# Substitutions in a nanobody against a Gulbenkiania DUF4242 protein

Target, a DUF4242 domain-containing protein from Gulbenkiania (possibly one domain of it): MPLTLYVYFKLDETEPALIGSLADLTVAMQEDLAGSATCTRQALLRRRDDALTWMEIYEGIVDAEQFRSVLAEARSRYGLDRFGLIRHEEWFQPL

Starting nanobody (VHH): QVQLQESGGGLVQAGGSLRLSCAASGNIDSNDLMGWYRQAPGKEREFVAAITSNGKPVYADSVKGRFTISRDNAKNTVYLQMNSLKPEDTAVYYCASGPLRYWGQGTQVTVSS

The two are predicted to dock like this:
């Protein structure tokens, strides 16, 4: 039964150069995760009515604990754990 | 504490090349992201390129295919090879470390038409 992970957080509008770096680095990390086959789809979105609220989406996850470990390691490799973001995780399964 | 020293800037004709270097010293975390930002007169500072601790590069769209970032972990040095330079690349280029916690003093790149 595949799981879906939503990861959302809010950015500080006073750092435009940081925002650009985060988007590029997050997409690069997500491309690496696609190669690991631990999820079947990934995306980076922003809230339509609040451009400083972003969401990472990861679908087709079979093993939540394995994926959580893989994601944490990928974040470290891309320095994404160094930006002071407060990430909120929400796990979903099919009805 | 980390200190960053940029070098390699200068004046170059359009279509030319420059290579920037950023030497890092002090209490360096081997997992720290390193990168380059630039600021032209009257403009906001913008992202140029970054490289992860394991060597994965990331580029702004405006420089993809023309610039190459690399790092030498033994020397704690990051390089930015800038090819096919355009007048709009004219800016002060800053090296940054530890998601913008540490900045160099900047090096001027001027591209004449």
């Amino acid at each position: 039964m595949p799981l879906t992970l939503y990861v959302y957080f809010k950015l500080d509008e006073t750092e435009p150069a940081l925002i650009g770096s985060l988007a590029d680095l997050t997409v690069a990390m997500q491309e690496d995760l696609a190669g690991s086959a631990t999820c079947t789809r990934q995306a980076l979105l922003r809230r339509r009515d609040d451009a400083l609220t972003w969401m990472e989406i990861y679908e087709g996850i079979v093993d939540a604990e394995q994926f959580r470990s893989v994601l944490a390691e990928a974040r470290s490799r891309y320095g994404l754990d160094r930006f002071g973001l407060i990430r909120h995780e929400e796990w979903f399964q099919p009805l | 504490q980390v200190q960053l020293q940029e070098s390699g800037g200068g004046l170059v004709q359009a279509g030319g090349s420059l290579r920037l270097s950023c030497a890092a010293s002090g209490n360096i975390d081997s997992n720290d992201l390193m990168g380059w930002y630039r600021q032209a007169p009257g403009k906001e500072r913008e992202f140029v390129a970054a490289i992860t601790s394991n060597g994965k590069p990331v580029y702004a769209d405006s420089v993809k295919g023309r610039f190459t970032i690399s790092r030498d972990n033994a020397k704690n040095t990051v390089y930015l090879q800038m090819n096919s330079l355009k007048p709009e690349d004219t800016a002060v280029y800053y090296c940054a470390s530890g998601p913008l916690r540490y900045w160099g003093q900047g090096t001027q790149v001027t591209v004449s038409s």

The site was largely helical. One stretch of the target, from E15 to D32, offered nonpolar A17, L18, L25 and A28 among polar and acidic residues. Another supplied R77, Y78, G79, R82 and F83, placing positive charges beside aromatic rings.

In the starting complex, the nanobody's framework residues Y37 and F47 covered target A17, S21 and D24. CDR2 met target D24, L25, D32, R77 and Y78. From CDR1, binder D29 and D32 formed salt bridges with target R82, while CDR3 lay against target L18, R82 and F83.

All structures and changes in binding described here came from computation, not experiment. Each candidate was built on and compared with the parent, the best design up to that point. Numbering is sequential along each chain and follows no antibody scheme.

## Candidate 1: D29V + N54D

Predicted affinity rose with D29V in CDR1 and N54D in CDR2. Valine gave up the salt bridge to target R82, and binder K56 lost its packing against target Y78. Position 54 only grazed target R77 before and after, but now held a negative charge near that arginine. This attraction may have outweighed the losses, although the contacts alone did not explain the gain. Both substitutions were carried forward.

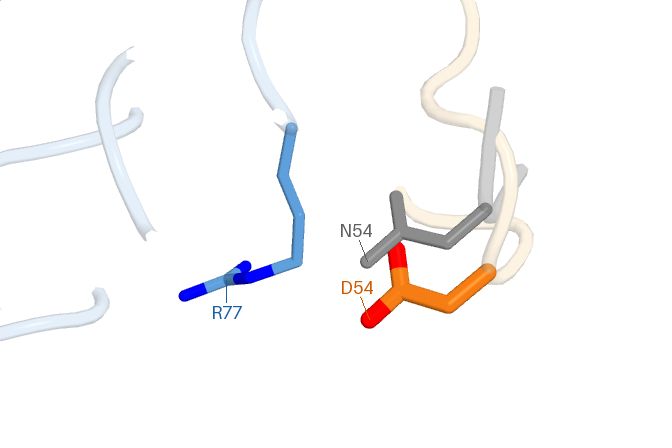
N54D beside target R77, with the old side chain in gray, the new one in orange and target residues in blue. These views use one predicted model apiece and draw its polar contacts as dashes; the text follows the consensus of the predictions, so the two can differ.

## Candidate 2: V58L + R101E

V58L in CDR2 with R101E in CDR3 was predicted to be severely damaging. V58 had rested against target D24, L25 and A28, and R101 had sat near the like charge of target R82. The candidate could not be placed reliably on the target. Glutamate should have eased that repulsion, so a poor fit of the longer leucine was one possible cause, but the pair was not separated. The parent stayed.

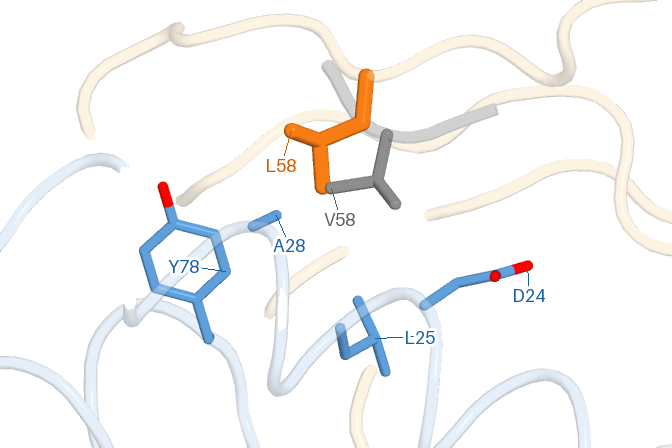
V58L with target D24, L25, A28 and Y78.

## Candidate 3: L33V + P99G

Predicted binding was stronger with L33V in CDR1 and P99G in CDR3. Valine kept the contacts with target Y78 and G79 but no longer reached L25. Glycine left only a trace of proline's packing against target R82 and F83.

Elsewhere, binder S53 gained hydrogen bonds to the backbone of target R77, and F47 reached target G20, while K56 lost packing against target D32. The smaller residues may have let the nanobody settle into a better position. The pair entered the parent.

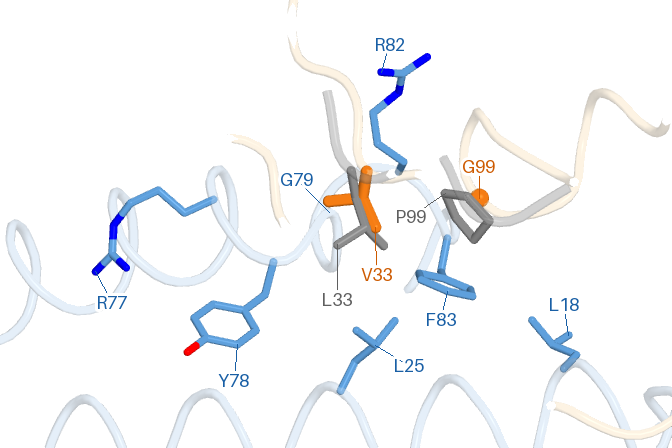
L33V and P99G among target L18, L25, R77, Y78, G79, R82 and F83.

## Candidate 4: Y59F + G99N

Y59F in CDR2 and G99N in CDR3 were predicted to be tolerated, leaving affinity about the same. Position 59 brushed target D24 with or without its hydroxyl. Asparagine packed against target R82, where glycine had made only faint contact, yet no net benefit followed. Neither substitution was kept.

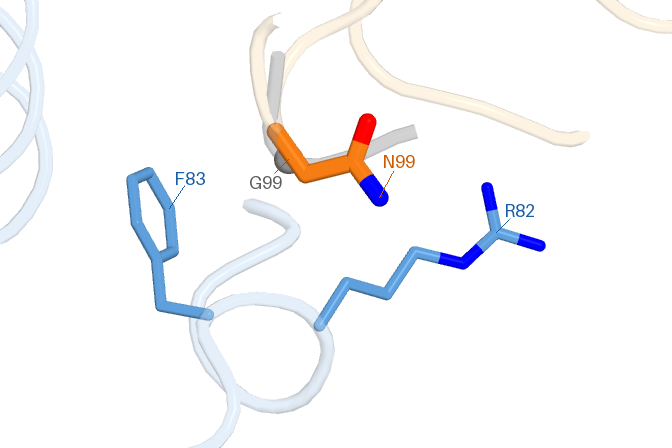
G99N near target R82 and F83.

## Candidate 5: S53W + G99Y

With S53W in CDR2 and G99Y in CDR3, predicted affinity fell. Tyrosine hydrogen-bonded to target R82 and lay against both R82 and F83. However, tryptophan lost serine's hydrogen bonds to the backbone of target R77 and made no lasting contact of its own.

The salt bridge from binder D32 to target R82 also disappeared, as did V33's contact with target G79 and R45's backbone hydrogen bond with target A17. The bulky pair seemed to win local contacts at the expense of the wider interface, and was dropped.

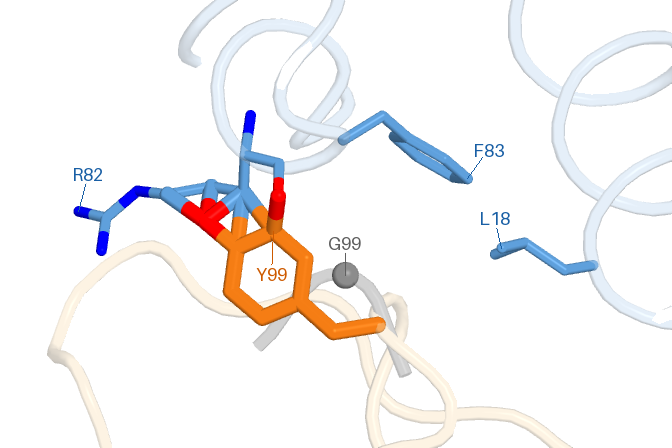
G99Y with target L18, R82 and F83.

## Candidate 6: S53E

Alone, S53E in CDR2 was predicted to be damaging. The hydrogen bonds to the backbone of target R77 were lost, glutamate found no stable partner, and neighboring binder D54 stopped packing against R77. An acid near an arginine might look favorable, but this position apparently suited a short side chain that allowed the backbones to meet. Serine was retained.

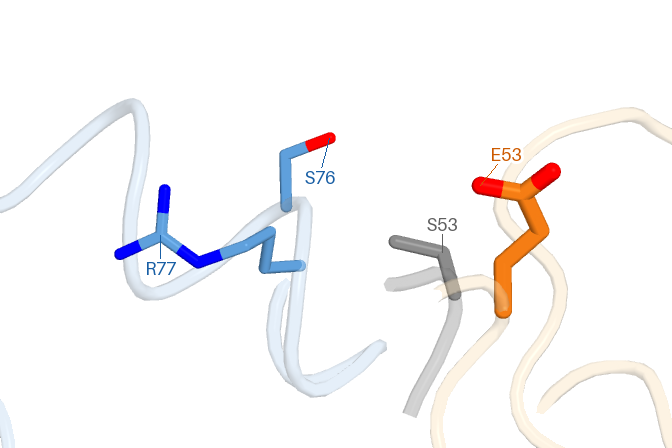
S53E beside target S76 and R77.

## Candidate 7: D32G + S53D

Predicted binding was far weaker with D32G in CDR1 and S53D in CDR2. In the parent, binder D32 formed a salt bridge with target R82, and S53 hydrogen-bonded to the backbone of target R77. No dependable complex emerged for the candidate. Disturbing the contacts at both arginines could account for this, though the share of each was unknown. The parent was unchanged.

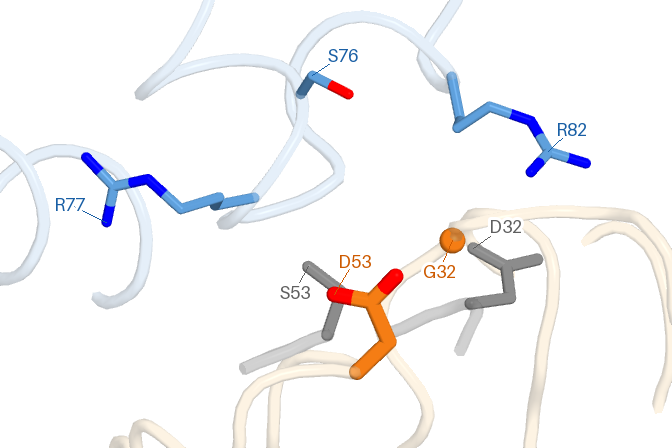
S53D and D32G, laid onto the parent's pose, with target S76, R77 and R82.

## Candidate 8: L100G

The CDR3 substitution L100G was predicted to be advantageous. Leucine had packed against target L18, which glycine scarcely reached, but framework Y37 now took up contact with L18. Binder E44 lost its contact with target P16, and R45 its backbone hydrogen bond with target A17.

Removing a hydrophobic contact usually carries a cost. Here it may have made room for the framework to cover L18, or allowed CDR3 a more relaxed turn. G100 was carried forward.

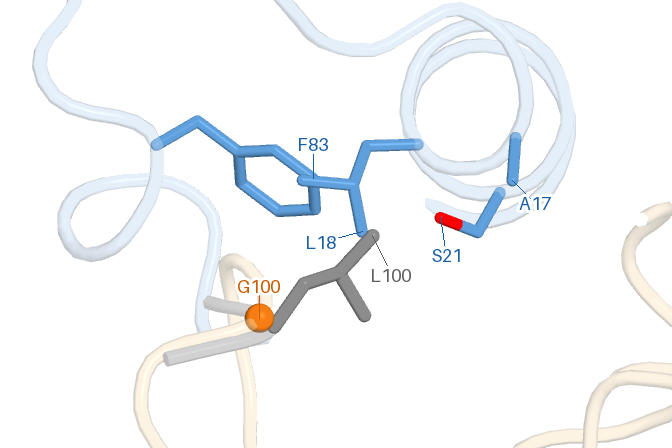
L100G with target A17, L18, S21 and F83.

## Candidate 9: T52Q + G100L

Predicted affinity fell sharply with T52Q in CDR2 and G100L in CDR3. T52 had lain against target Y78 and G100 had skimmed target L18, but the candidate's placement was too uncertain to assign new contacts. Leucine at 100 had been compatible with a complex earlier, suggesting that the longer, polar glutamine added to the damage. Both were discarded.

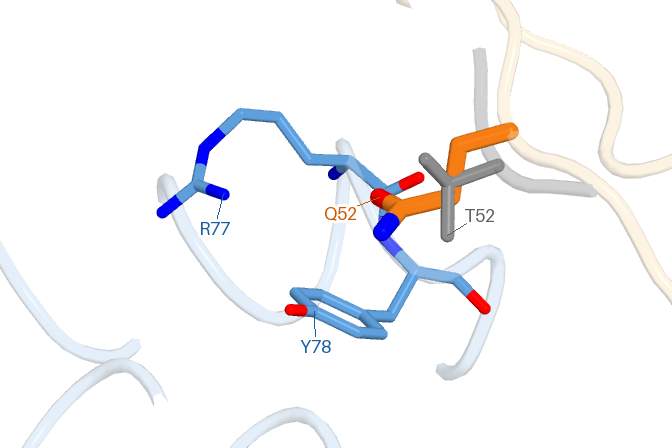
T52Q, superimposed on the parent's pose, near target R77 and Y78.

## Candidate 10: N31G + T52I + S53G + V58E

N31G in CDR1, together with T52I, S53G and V58E in CDR2, made predicted binding much weaker. N31 had been marginal to target R82, whereas T52 met target Y78, S53 bonded to the R77 backbone, and V58 covered target D24, L25 and A28. No trustworthy pose was found. Glutamate at 58 would put an acid beside D24 and a nonpolar patch, a plausible liability, but no single substitution could be blamed. None was kept.

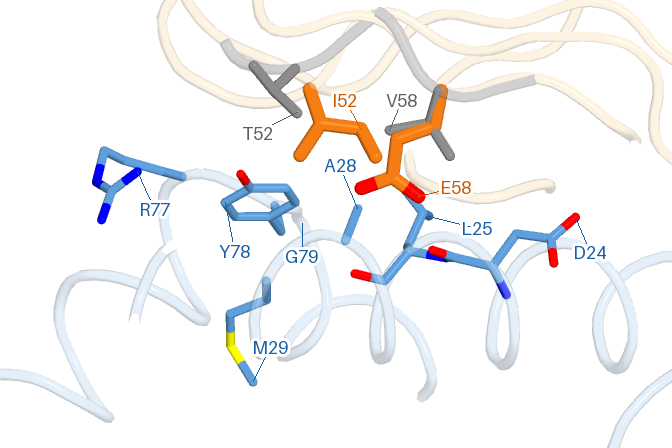
V58E and T52I, laid onto the parent's pose, with target D24, L25, A28, R77 and Y78.

## Candidate 11: T52D

T52D in CDR2 was predicted to be highly damaging on its own. Threonine had packed against target Y78, and with aspartate the complex could no longer be modelled with confidence. A charge was probably costly against the aromatic ring. Since the glutamine and isoleucine candidates had also fared badly, albeit with other changes, threonine's compact, partly polar shape may have mattered too. T52 stayed.

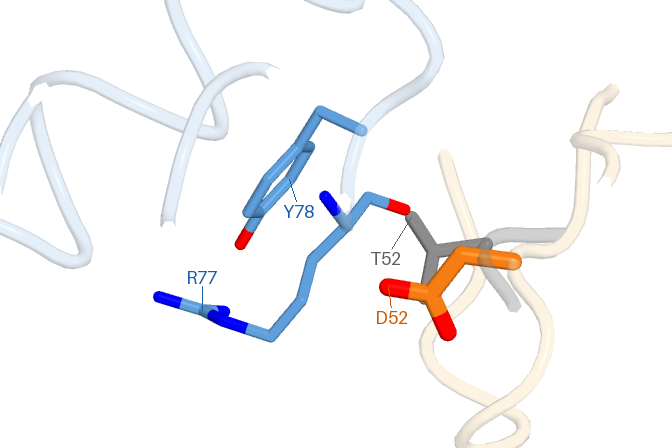
T52D, overlaid on the parent's pose, beside target R77 and Y78.

## Candidate 12: A50V + K56I + G99V + G100N

Predicted affinity dropped steeply with A50V and K56I in CDR2 plus G99V and G100N in CDR3. The old residues had made only light contacts: A50 with target L25, K56 with target D32 and Y78, G99 with target L18, R82 and F83, and G100 with L18. The candidate had no convincing pose. Added bulk, stiffer loops or the loss of lysine's charge could each have contributed. The parent was kept.

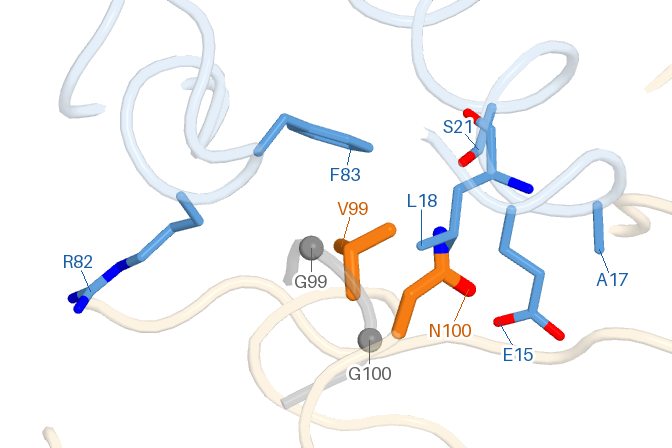
G99V and G100N, laid onto the parent's pose, with target E15, A17, L18, S21, R82 and F83.

## Candidate 13: D54N

Predicted binding was far weaker after the CDR2 reversion D54N. In this parent, aspartate packed against target R77 and formed a salt bridge with it. Asparagine only grazed R77, and a regained contact between binder E44 and target P16 did not compensate. The side chains are nearly the same size, so the result pointed to charge and suggested that N54D had driven the gain in candidate 1. D54 was retained.

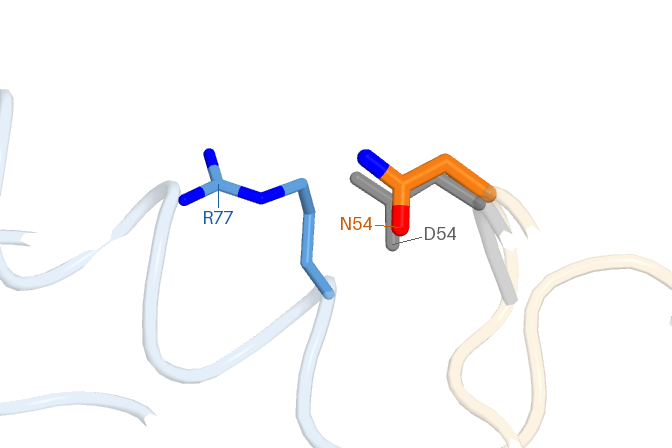
D54N beside target R77.

## Candidate 14: V33L + G99P

Restoring the starting residues through V33L in CDR1 and G99P in CDR3 lowered predicted affinity. Leucine touched the same target residues as valine did in this parent: L25, Y78 and G79. Proline sat more firmly against target R82 and F83, binder V58 reached target Y78, and E44 reached target P16.

Despite this extra packing, S53 lost its backbone hydrogen bond with target R77. The result mirrored candidate 3 and suggested that the smaller pair helped CDR2 seat properly. V33 and G99 stayed.

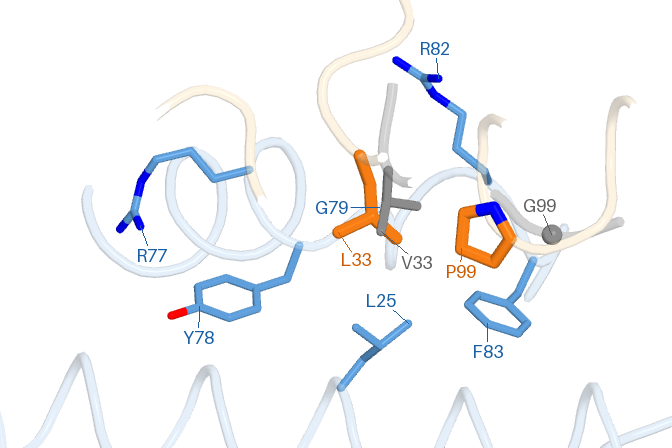
V33L and G99P among target L25, R77, Y78, G79, R82 and F83.

## Candidate 15: S53A + D54N

The CDR2 pair S53A + D54N was predicted to be very damaging. The parent's S53 and D54 held target R77 by its backbone and side chain respectively, and the candidate gave no reliable complex. D54N had already caused a large predicted loss alone, so little could be concluded about alanine. Neither was adopted.

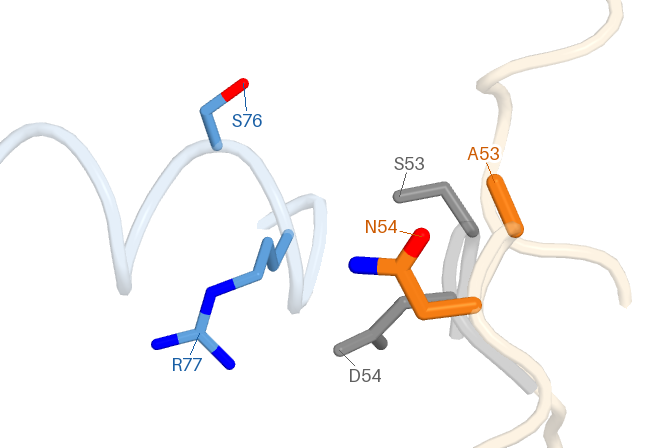
D54N and S53A, superimposed on the parent's pose, near target S76 and R77.

## Candidate 16: V58I + Y59M

With V58I and Y59M in CDR2, predicted affinity fell a long way. Isoleucine still met target D24 and L25 but lost A28, and methionine gave up tyrosine's slight contact with target D24. These small contact changes did not readily explain so large a drop. Along with the leucine and glutamate candidates, the result hinted at a close fit for valine, although position 58 was never changed alone. The parent stood.

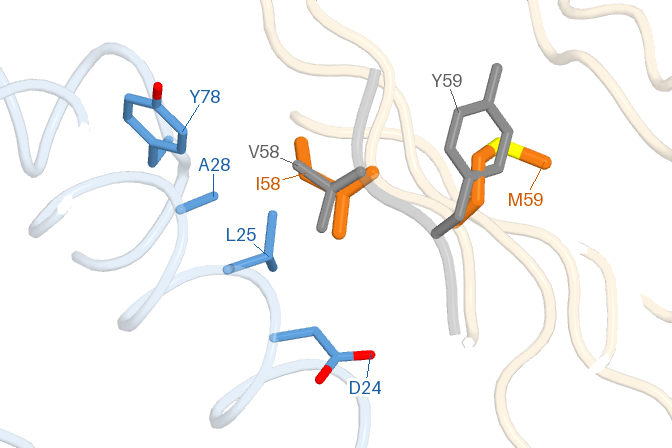
V58I and Y59M with target D24, L25, A28 and Y78.

## Candidate 17: I28V + V29D + S30T + R101K

I28V, V29D and S30T in CDR1, with R101K in CDR3, were predicted to be advantageous. Positions 28 and 30 made no persistent target contact before or after. D29 restored the starting salt bridge to target R82, while K101 stayed clear of the target, removing R101's close approach to the same arginine. Better charge matching around R82 was the likely explanation, though no substitution was isolated. All were carried forward.

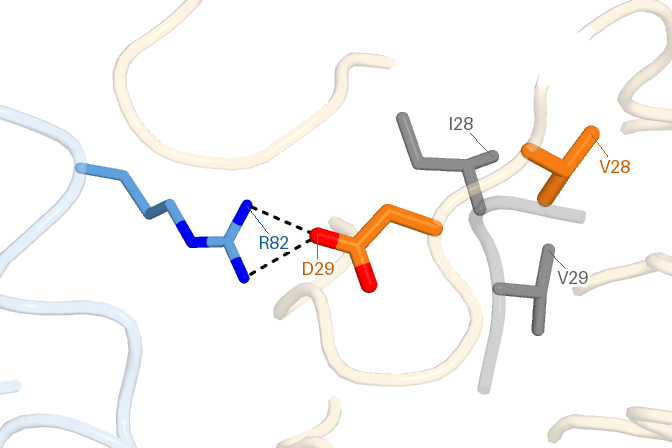
V29D and I28V near target R82, with the old binder laid onto the new pose.

## Candidate 18: D54V + G98F

Predicted binding was much weaker with D54V in CDR2 and G98F in CDR3. In this parent, D54 lay at the edge of contact with target R77, as G98 did with target R82. The candidate's binding mode could not be resolved. Valine removed a charge that had mattered in candidate 13, and phenylalanine may have crowded the interface. Both were rejected.

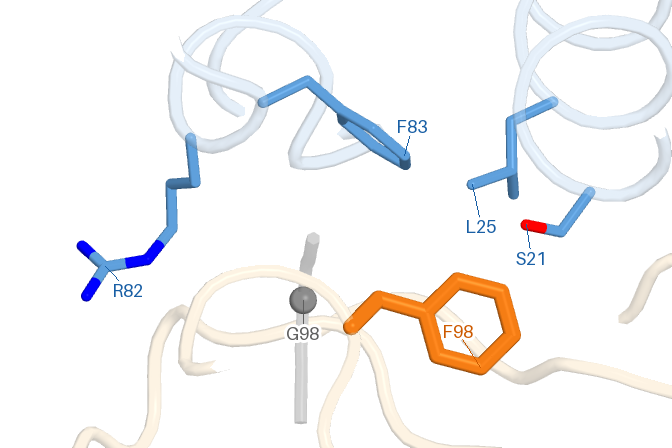
G98F with target S21, L25, R82 and F83.

## The resulting design

Candidate 17 was the best overall: QVQLQESGGGLVQAGGSLRLSCAASGNVDTNDVMGWYRQAPGKEREFVAAITSDGKPVYADSVKGRFTISRDNAKNTVYLQMNSLKPEDTAVYYCASGGGKYWGQGTQVTVSS

It differed from the start by I28V + S30T + L33V + N54D + P99G + L100G + R101K. Its predicted binding was far stronger, and its interface was modelled with confidence.

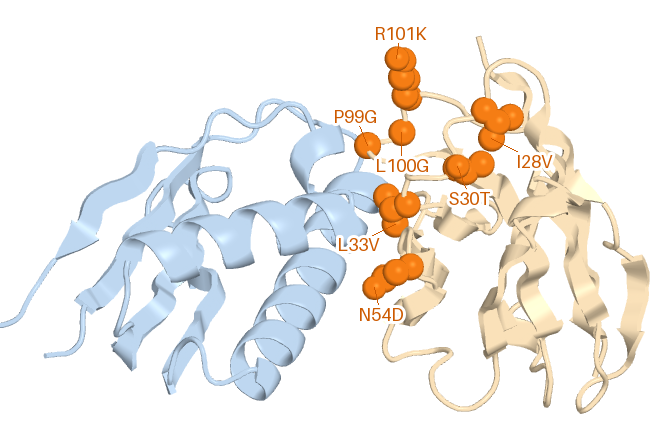
The final complex, with the target in pale blue, the binder in pale orange and side chains that differ from the start as orange spheres.

## What the predictions favor against this target

The predictions favored acids near the target's arginines. Binder D29 and D32 formed salt bridges with R82, and keeping positive charge away from that residue appeared helpful. Aspartate was strongly preferred to asparagine at 54, near R77, although its salt bridge was not present in every model. Placement mattered, since acids at 52 and 53 were unfavorable.

The framework carried much of the final interface. Aromatic Y37, F47 and W103 together covered target A17, L18, G20, S21 and D24, with Y37 hydrogen-bonding to S21. Binder R45 paired with target E15, and K56 in CDR2 with target D32. The framework residues were never substituted, so their importance was inferred from contacts alone.

Elsewhere, the predictions favored compact residues: V33 against target Y78 and G79, T52 against R77 and Y78, S53 beside the R77 backbone, and V58 over D24, L25 and A28. In CDR3 they favored glycine at 100 and, alongside V33, at 99, where asparagine also appeared tolerated. The changes to avoid were removing the charge at 54, replacing T52 or S53 with charged or bulky residues, and enlarging side chains simply to add packing.